The binder covers a surface of strands and loops, edged by a short stretch of helix, on primosomal replication protein N from Betaproteobacteria. One loop offers proline, alanine and glycine, another carries a leucine, and charged side chains lie nearby. The binder is an antibody Fv whose heavy chain (HC) and light chain (LC) are each numbered sequentially. All structures and effects described here are computed predictions that no measurement has verified.

Target: MQNRLVLTVTVDREDALRYTPAGLPVVEMWLKHQSRQSAGGFERDVACDIQAVWVGEEAKKHAGKLAGRVMNVTGFLSQRSLRNPRLVLNIEYVEFVKG

Starting design: VH: QVQLLQSGAELVRPGSSVKISCKASGYVLTSAEYHWVKQRPGQGLEWIGQIYDTNGKTHYNGNFRDKATLTADKSSSTAYMHLSSLTSEDSAVYFCARYDLLRVDEVYWGQGTLVTVSA VL: DIQMTQSPASLSVSVGETVTITCRASENIDKRLIWYQQKQGKSPQLLVYAASILYDGVPSRFSGSGSGTQYSLKINSLQSEDFGSYYCQHRYSRPHTFGAGTKLEIK

This is the structural model for those sequences.
């Protein structure tokens, strides 16, 4: 079954690097998206904010350097936790966009 | 809510083996690490090892490499620990813990399994 | 292997007191440290991870601090339900060793 989200985003806010209970590095972010999309025969401006979580050594390499960056992110959606059902983007891949 | 239920207490003879199960229930479709911990009566905690349920990859404390074998069955959400060549030093409560790899801040503990090795 | 030296081994205190338990790692563990509480006859329960982050549902009277090789768990205004044993564990490298524990007893 598919669960794949691909977005161009600006990193609005980056939390400080932390570690999970398992000891994995984690970078948490708030991402902003704006675009113009066609659906249902109409063009419309689309804006959304989404919380994102990036786990692993690749995330650690970029920790502290993400705020304000424009990037293409690929990942999947899930709930943050059983007690916090907010949707989060789990980042798998990042491509930084110049500009 | 996620719960871990371990198999029941074991009373066994020296030289035998035992297999302890740790079944996760509730929202457990995610990948996880299962860790195993030993606690002898009146003593502290000792890390035995861990297993990833998706690919069966294991890591062991060297003190348990010839004692414990970890396996997992992701389809049944169950982790197992096999203890071999039991001696009185293996008499302990054994705990499993599940560290979620998607909801990365979620950790759950089993209730413990008492193993008593008696001649 | 990284050794975790936990102190004190035991502590006899009264409700309402403030307690500090320490854990020293034999090498830098970069804040990859967990504190557990274990009540008599129960499984360990996570209190603090990443040295200072409170696990969800843990009362704010618990706090963790430290970096490098030196870490502390502080319990302000001790409650009757806080008596039991406390353990640190590192997650920096394998094996993930525990401290020897601190037994917290009512005076």
């Amino acid at each position: 079954m598919q669960n794949r989200l691909v977005l161009t985003v600006t990193v609005d806010r980056e939390d400080a690097l932390r570690y999970t209970p398992a000891g994995l590095p984690v970078v948490e972010m708030w991402l902003k998206h704006q675009s113009r999309q066609s659906a249902g025969g109409f063009e419309r401006d689309v804006a959304c904010d989404i919380q994102a979580v990036w786990v692993g050594e690749e995330a650690k390499k970029h920790a502290g350097k993400l705020a304000g960056r424009v990037m293409n992110v690929t990942g999947f959606l899930s709930q943050r936790s059983l007690r916090n059902p907010r949707l989060v983007l789990n980042i798998e891949y990042v491509e930084f966009v110049k500009g | 809510q996620v719960q871990l239920l371990q198999s029941g207490a074991e009373l066994v003879r020296p030289g035998s083996s035992v297999k302890i199960s740790c079944k996760a229930s509730g929202y457990v479709l995610t990948s996880a690490e299962y860790h195993w911990v030993k606690q002898r009566p009146g003593q502290g905690l000792e890390w035995i090892g861990q297993i990833y349920d998706t690919n069966g990859k294991t890591h062991y404390n060297g003190n348990f490499r010839d004692k414990a074998t970890l396996t997992a069955d992701k389809s049944s959400s169950t982790a197992y620990m096999h203890l071999s060549s039991l001696t009185s030093e293996d008499s302990a409560v054994y705990f499993c813990a599940r560290y979620d790899l998607l909801r990365v801040d979620e950790v759950y503990w089993g209730q413990g399994t008492l193993v008593t090795v008696s001649a | 292997d990284i050794q975790m030296t936990q102190s004190p081994a035991s502590l006899s205190v009264s409700v309402g007191e403030t307690v500090t338990i320490t854990c020293r790692a034999s090498e830098n563990i970069d804040k990859r440290l967990i504190w557990y509480q274990q009540k008599q006859g129960k499984s360990p329960q996570l209190l603090v991870y990443a040295a200072s982050i409170l696990y969800d549902g843990v009362p704010s009277r618990f706090s963790g601090s430290g970096s490098g090789t030196q870490y502390s768990l502080k319990i302000n205004s001790l409650q009757s339900e806080d008596f039991g044993s406390y353990y640190c564990q590192h997650r920096y490298s394998r094996p993930h060793t525990f401290g020897a524990g601190t037994k917290l007893e009512i005076k």

At the start, HC Y99 and V107 and LC I34, L46, Y49 and R91 gather around the target's P21 and A22. The third heavy-chain binding loop, CDR-H3, also reaches the target's F76 to L82 stretch, while the first light-chain loop, CDR-L1, meets target Y19. Each mutant is compared with its parent, the best design so far.

If the binder carried LC D56L and LC R91G, would it hold the target more firmly? No, the predicted hold is about as firm as before. Leucine in CDR-L2 gives up the aspartate's salt bridge to target R83. In CDR-L3, arginine rests on target A22, whereas glycine only grazes G23. HC E106 and LC I34 also lose contacts, and the structure does not explain why all this costs so little. The starting design remains the parent.

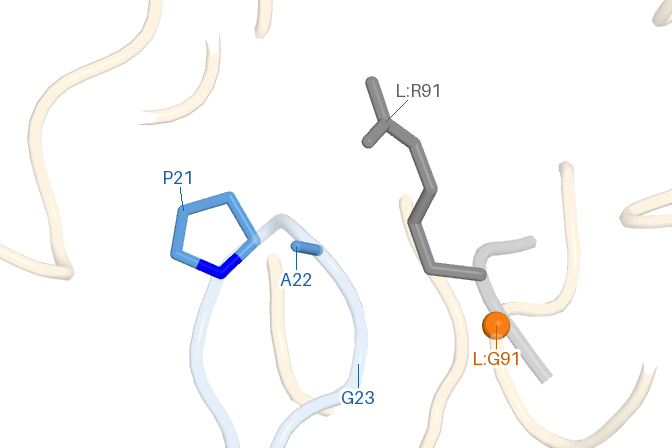
LC R91G is shown with the old side chain in gray, the new residue in orange, and target P21, A22 and G23 in blue. In every panel, a dashed line is a polar contact in that particular model; the text follows the consensus of the predictions, so the two can differ.

Suppose HC Y99F and LC K31D are introduced: what happens to binding? It is predicted to improve. Phenylalanine in CDR-H3 lies against target P21 and A22 as tyrosine does, and shedding the hydroxyl may suit these nonpolar residues. LC position 31 reverses charge, but neither of its side chains keeps a lasting contact with the target. The contacts cannot tell us which edit helps, and both are carried forward.

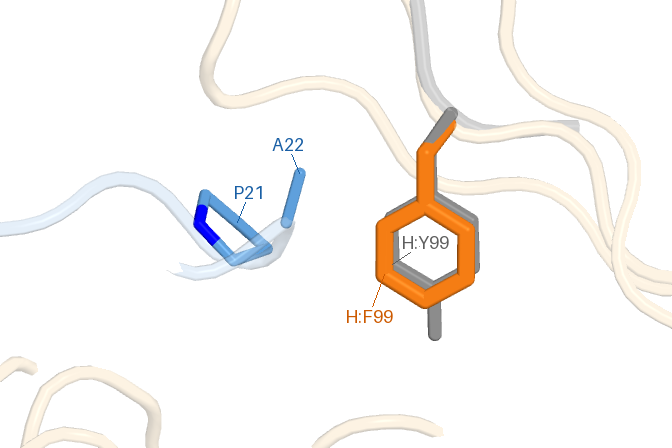
HC Y99F is shown beside target P21 and A22.

Would HC E106D with LC Y49K compromise the hold on the target? Yes, the prediction is a severe loss. In the parent, HC E106 only brushes target S81 and L82, while the framework residue LC Y49 lies against T20 and P21. Replacing that ring with a flexible, charged lysine is a plausible cause, but the mutant cannot be placed reliably on the target, so its contacts are unknown. Neither edit is kept.

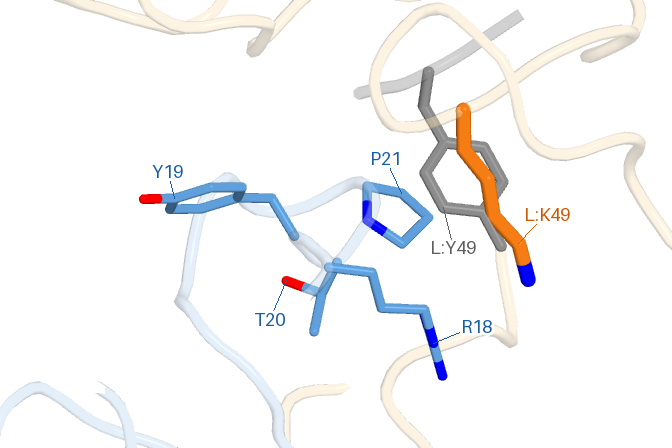
LC Y49K is shown with target R18, Y19, T20 and P21.

Do HC R103F and LC D30E make the binder stickier? Yes, it is predicted to be stickier. Arginine at HC 103 touches target S81 and L82, and phenylalanine extends that contact across Q79 and R80. A neutral ring may fit this arginine-bearing loop better than another positive charge. LC E30 keeps the aspartate's salt bridge to target K60, though here it lacks the hydrogen bond to Y19. The edits share the credit, and this mutant becomes the parent.

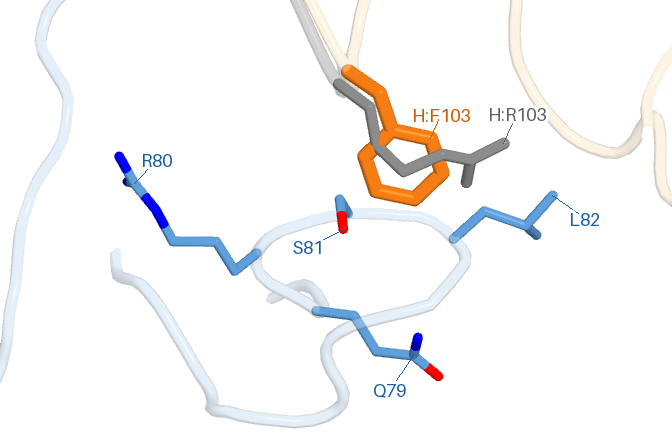
HC R103F is shown with target Q79, R80, S81 and L82.

Do HC F103M and LC A50G impair binding? No, predicted binding is left about intact. Of the target's Q79 to L82 stretch covered by phenylalanine, methionine retains only S81. In CDR-L2, glycine skims target Y19 where alanine sits against it. Contact shrinks without an evident penalty, which suggests that HC 103 need not be aromatic. The parent stays.

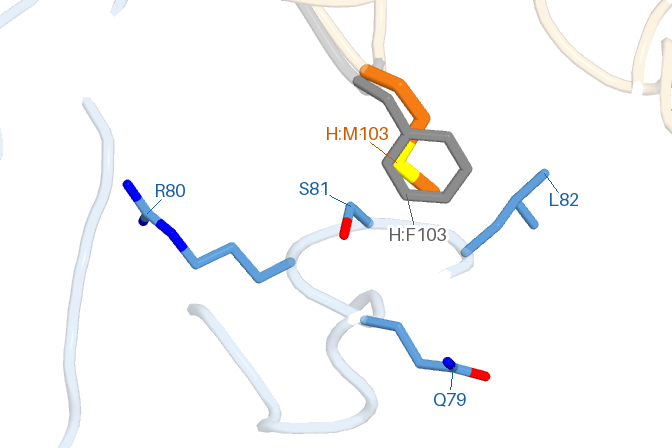
HC F103M is shown beside target Q79 through L82.

Does the mutant with HC D105Y and LC R32W bind more tightly than the parent? No, its predicted binding is far weaker. HC D105 forms a salt bridge with target R18 and touches P21. LC R32 lies against target Y19 and G23, hydrogen-bonds to the G23 backbone and pairs with E57. Bulky neutral rings cannot replace those salt bridges, which may explain the loss, although no dependable bound structure emerges. Both edits are dropped.

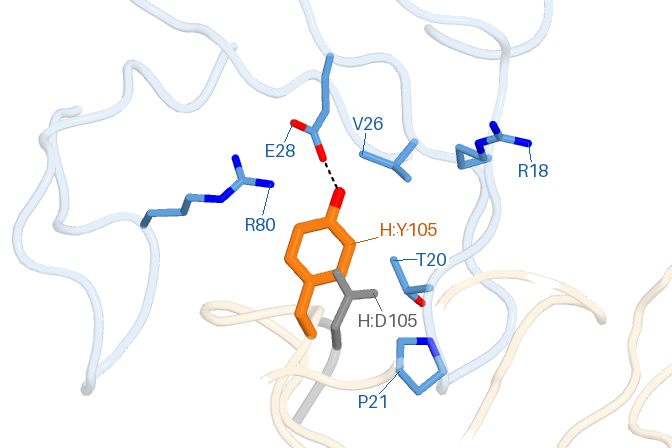
HC D105Y is shown with target R18, T20, P21, V26, E28 and R80.

If the binder had HC Y27F and LC Y49G, would it grip more firmly? No, the modelled grip is much less firm, and the parent stands. The CDR-H1 edit removes just a hydroxyl from a ring that touches target L82. Glycine at LC 49 removes the entire side chain covering target T20 and P21, making it the likelier cause. That remains an inference, since the edits come together and the mutant's position on the target is uncertain.

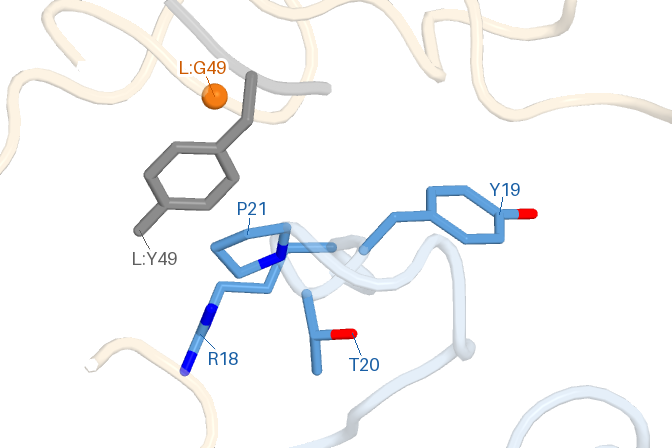
LC Y49G is shown beside target R18 through P21.

Suppose the parent receives HC Y27A and HC L102H: how does binding respond? It is expected to weaken. Alanine no longer reaches target L82. Histidine in CDR-H3 keeps leucine's contact with target F76 and hydrogen-bonds to S78, where leucine simply packs. The new bond may not repay the lost packing or the cost of taking a polar group out of water. These edits are left behind.

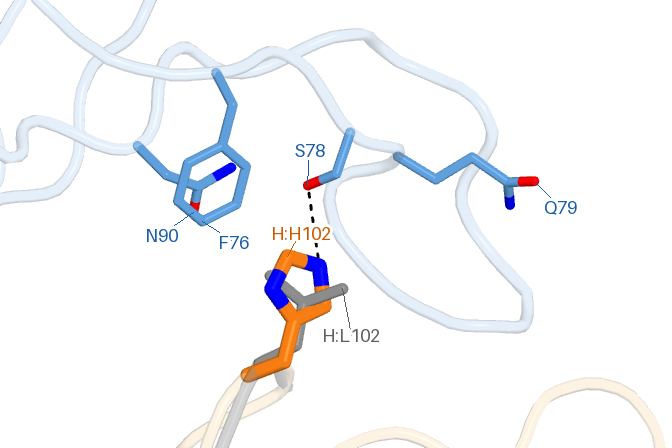
HC L102H is shown with target F76, S78, Q79 and N90.

Would HC F103M together with LC R32G loosen the binder's hold? Yes, the computed hold weakens greatly, and the parent is retained. No trustworthy complex is available to inspect, but methionine at HC 103 is tolerated alongside LC A50G, so suspicion falls on LC R32G. Glycine has no side chain to reproduce arginine's contacts with target Y19, G23 and E57.

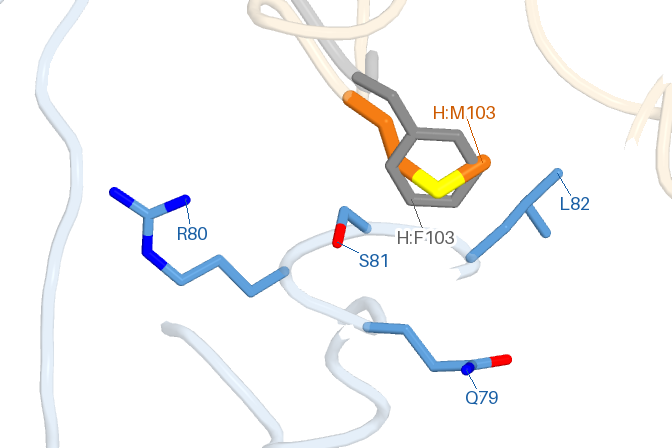
HC F103M is shown with target Q79, R80, S81 and L82.

Do HC V28T and LC R91V make the binder stick better? Yes, it is predicted to stick better, and both edits pass into the new parent. Valine at LC 91 keeps the contact with target A22 and adds G23, so a compact nonpolar side chain may suit this small, uncharged loop. Neither residue at HC 28 in CDR-H1 touches the target consistently, though an indirect contribution cannot be excluded.

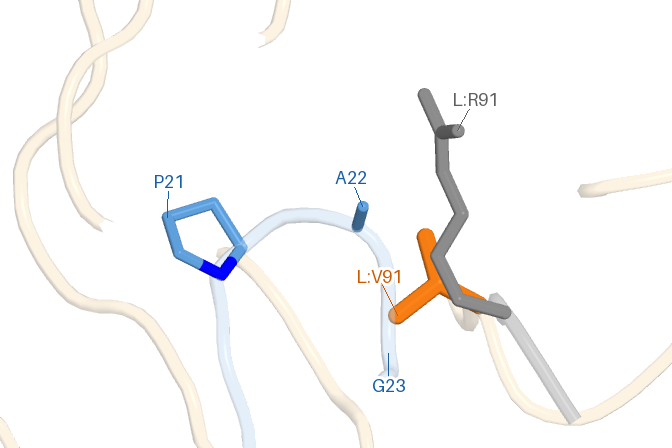
LC R91V is shown beside target P21, A22 and G23.

Do HC V104N and LC E30D harm binding? Yes, modelled binding is impaired. In this parent LC E30 bonds to target Y19 as well as K60, and aspartate does the same. Asparagine at HC 104 touches target T20 as valine does, but neighboring HC D105 loses its salt bridge to R18 and its contact with P21, while also moving clear of the like-charged E28. The polar replacement may unsettle this part of CDR-H3. The parent is unchanged.

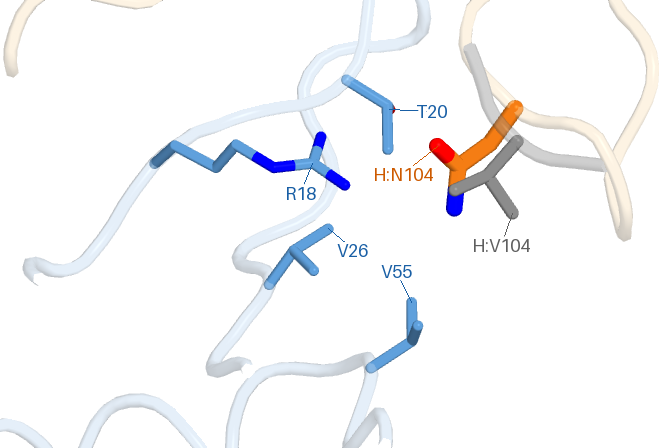
HC V104N is shown with target R18, T20, V26 and V55.

Does the mutant carrying LC E30V and LC Y49R bind more tightly than its parent? No, binding is predicted to be far weaker. Valine forfeits the polar bonds to target Y19 and K60 and hardly meets Y19. Arginine at LC 49 still touches target P21, but loses T20 and brings a positive charge near R18. LC R32 also stops packing against target G23. Lost bonds and added repulsion probably combine, and neither edit goes forward.

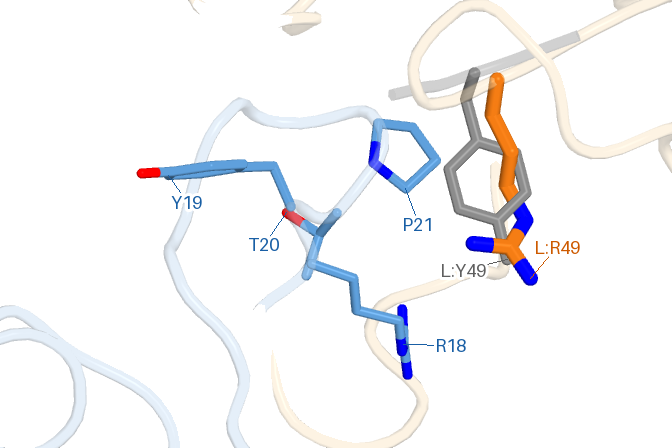
LC Y49R is shown with target R18, Y19, T20 and P21.

If LC E30D and LC A50S were present, would the hold be firmer? No, it is expected to be about the same. Aspartate preserves the bonds to target Y19 and K60. Serine keeps alanine's contact with target Y19 and adds a hydrogen bond to its backbone, while LC D31 also comes to rest on Y19. The extra bond may merely replace one with water. The parent keeps its place.

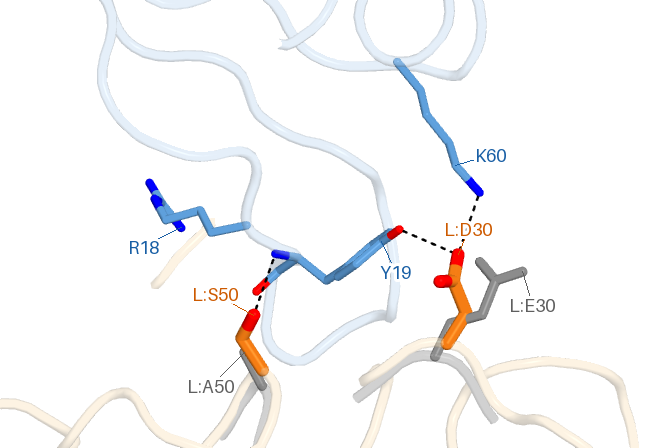
LC E30D and LC A50S are shown with target R18, Y19 and K60.

Suppose HC F103P and LC V91I are made: what becomes of binding? It is predicted to weaken sharply. Phenylalanine's broad contact with target Q79 to L82 gives way to glancing touches on S78, Q79, R80 and N90. Isoleucine keeps target A22 but loses G23. Elsewhere, HC L102 leaves target S78, and LC R32 loses its G23 packing and E57 salt bridge. Proline's constrained backbone may distort CDR-H3, and isoleucine may crowd its site. Both are discarded.

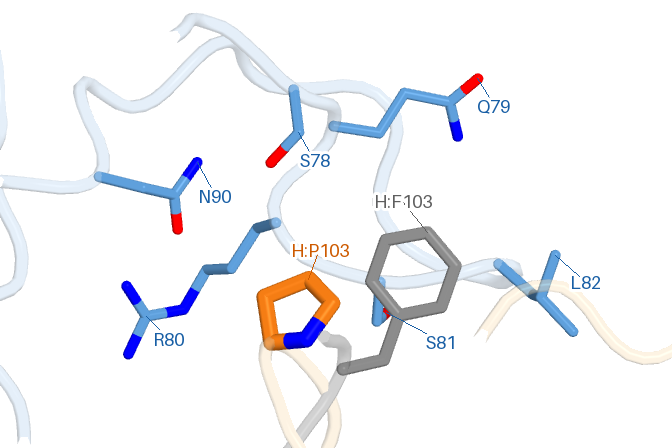
HC F103P is shown with target S78 through L82 and N90.

Would LC E30D with LC R32V compromise the hold? Yes, the predicted hold is weaker, so the parent remains. Valine still lies against target Y19 and G23 but cannot make arginine's hydrogen bond or salt bridge. LC D30 here lacks the bonds to target Y19 and K60, HC D105 slips off P21, and LC V91 off A22. Because LC E30D is tolerated alongside A50S, losing the arginine is the likelier cause.

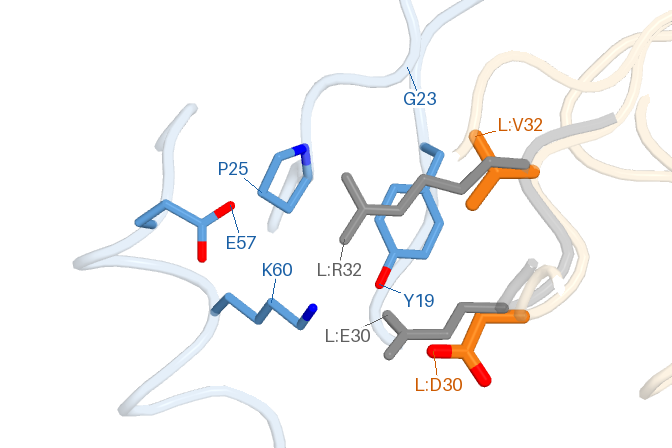
LC R32V and LC E30D are shown with target Y19, G23, P25, E57 and K60.

The best design overall carries HC V28T, Y99F and R103F with LC D30E, K31D and R91V. It is predicted to bind far better than the starting design, and its interface is modelled with confidence.

Final design: VH: QVQLLQSGAELVRPGSSVKISCKASGYTLTSAEYHWVKQRPGQGLEWIGQIYDTNGKTHYNGNFRDKATLTADKSSSTAYMHLSSLTSEDSAVYFCARFDLLFVDEVYWGQGTLVTVSA VL: DIQMTQSPASLSVSVGETVTITCRASENIEDRLIWYQQKQGKSPQLLVYAASILYDGVPSRFSGSGSGTQYSLKINSLQSEDFGSYYCQHVYSRPHTFGAGTKLEIK

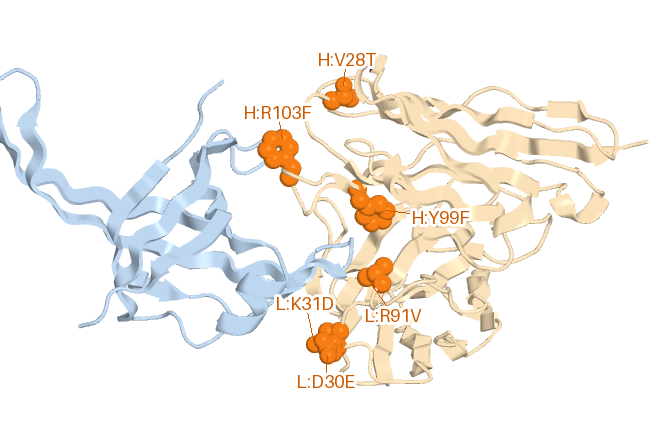
The whole final complex is shown with the target in pale blue, the binder in pale orange, and side chains that differ from the start as orange spheres.

For this target, the predictions favor a largely nonpolar cradle around T20 to G23, with rings at HC 99 and LC 49 and compact valines at HC 104 and LC 91. Along the target's F76 to L82 stretch, they favor tyrosine at HC 27, leucine at HC 102 and a sizeable nonpolar residue at HC 103, where phenylalanine or methionine serves. Complementary charges complete the interface: aspartate at HC 105 for target R18, arginine at LC 32 for E57 and the G23 backbone, and either acidic residue at LC 30 for K60.

Since the edits come in pairs, these preferences are inferences. The predictions tolerate small side chains at LC 50, but argue against glycine or a positive charge at LC 49, proline at HC 103, polar replacements at HC 102 and 104, and removing the charges that face target R18, E57 and K60. They favor preserving this packing and charge pairing over adding hydrogen bonds.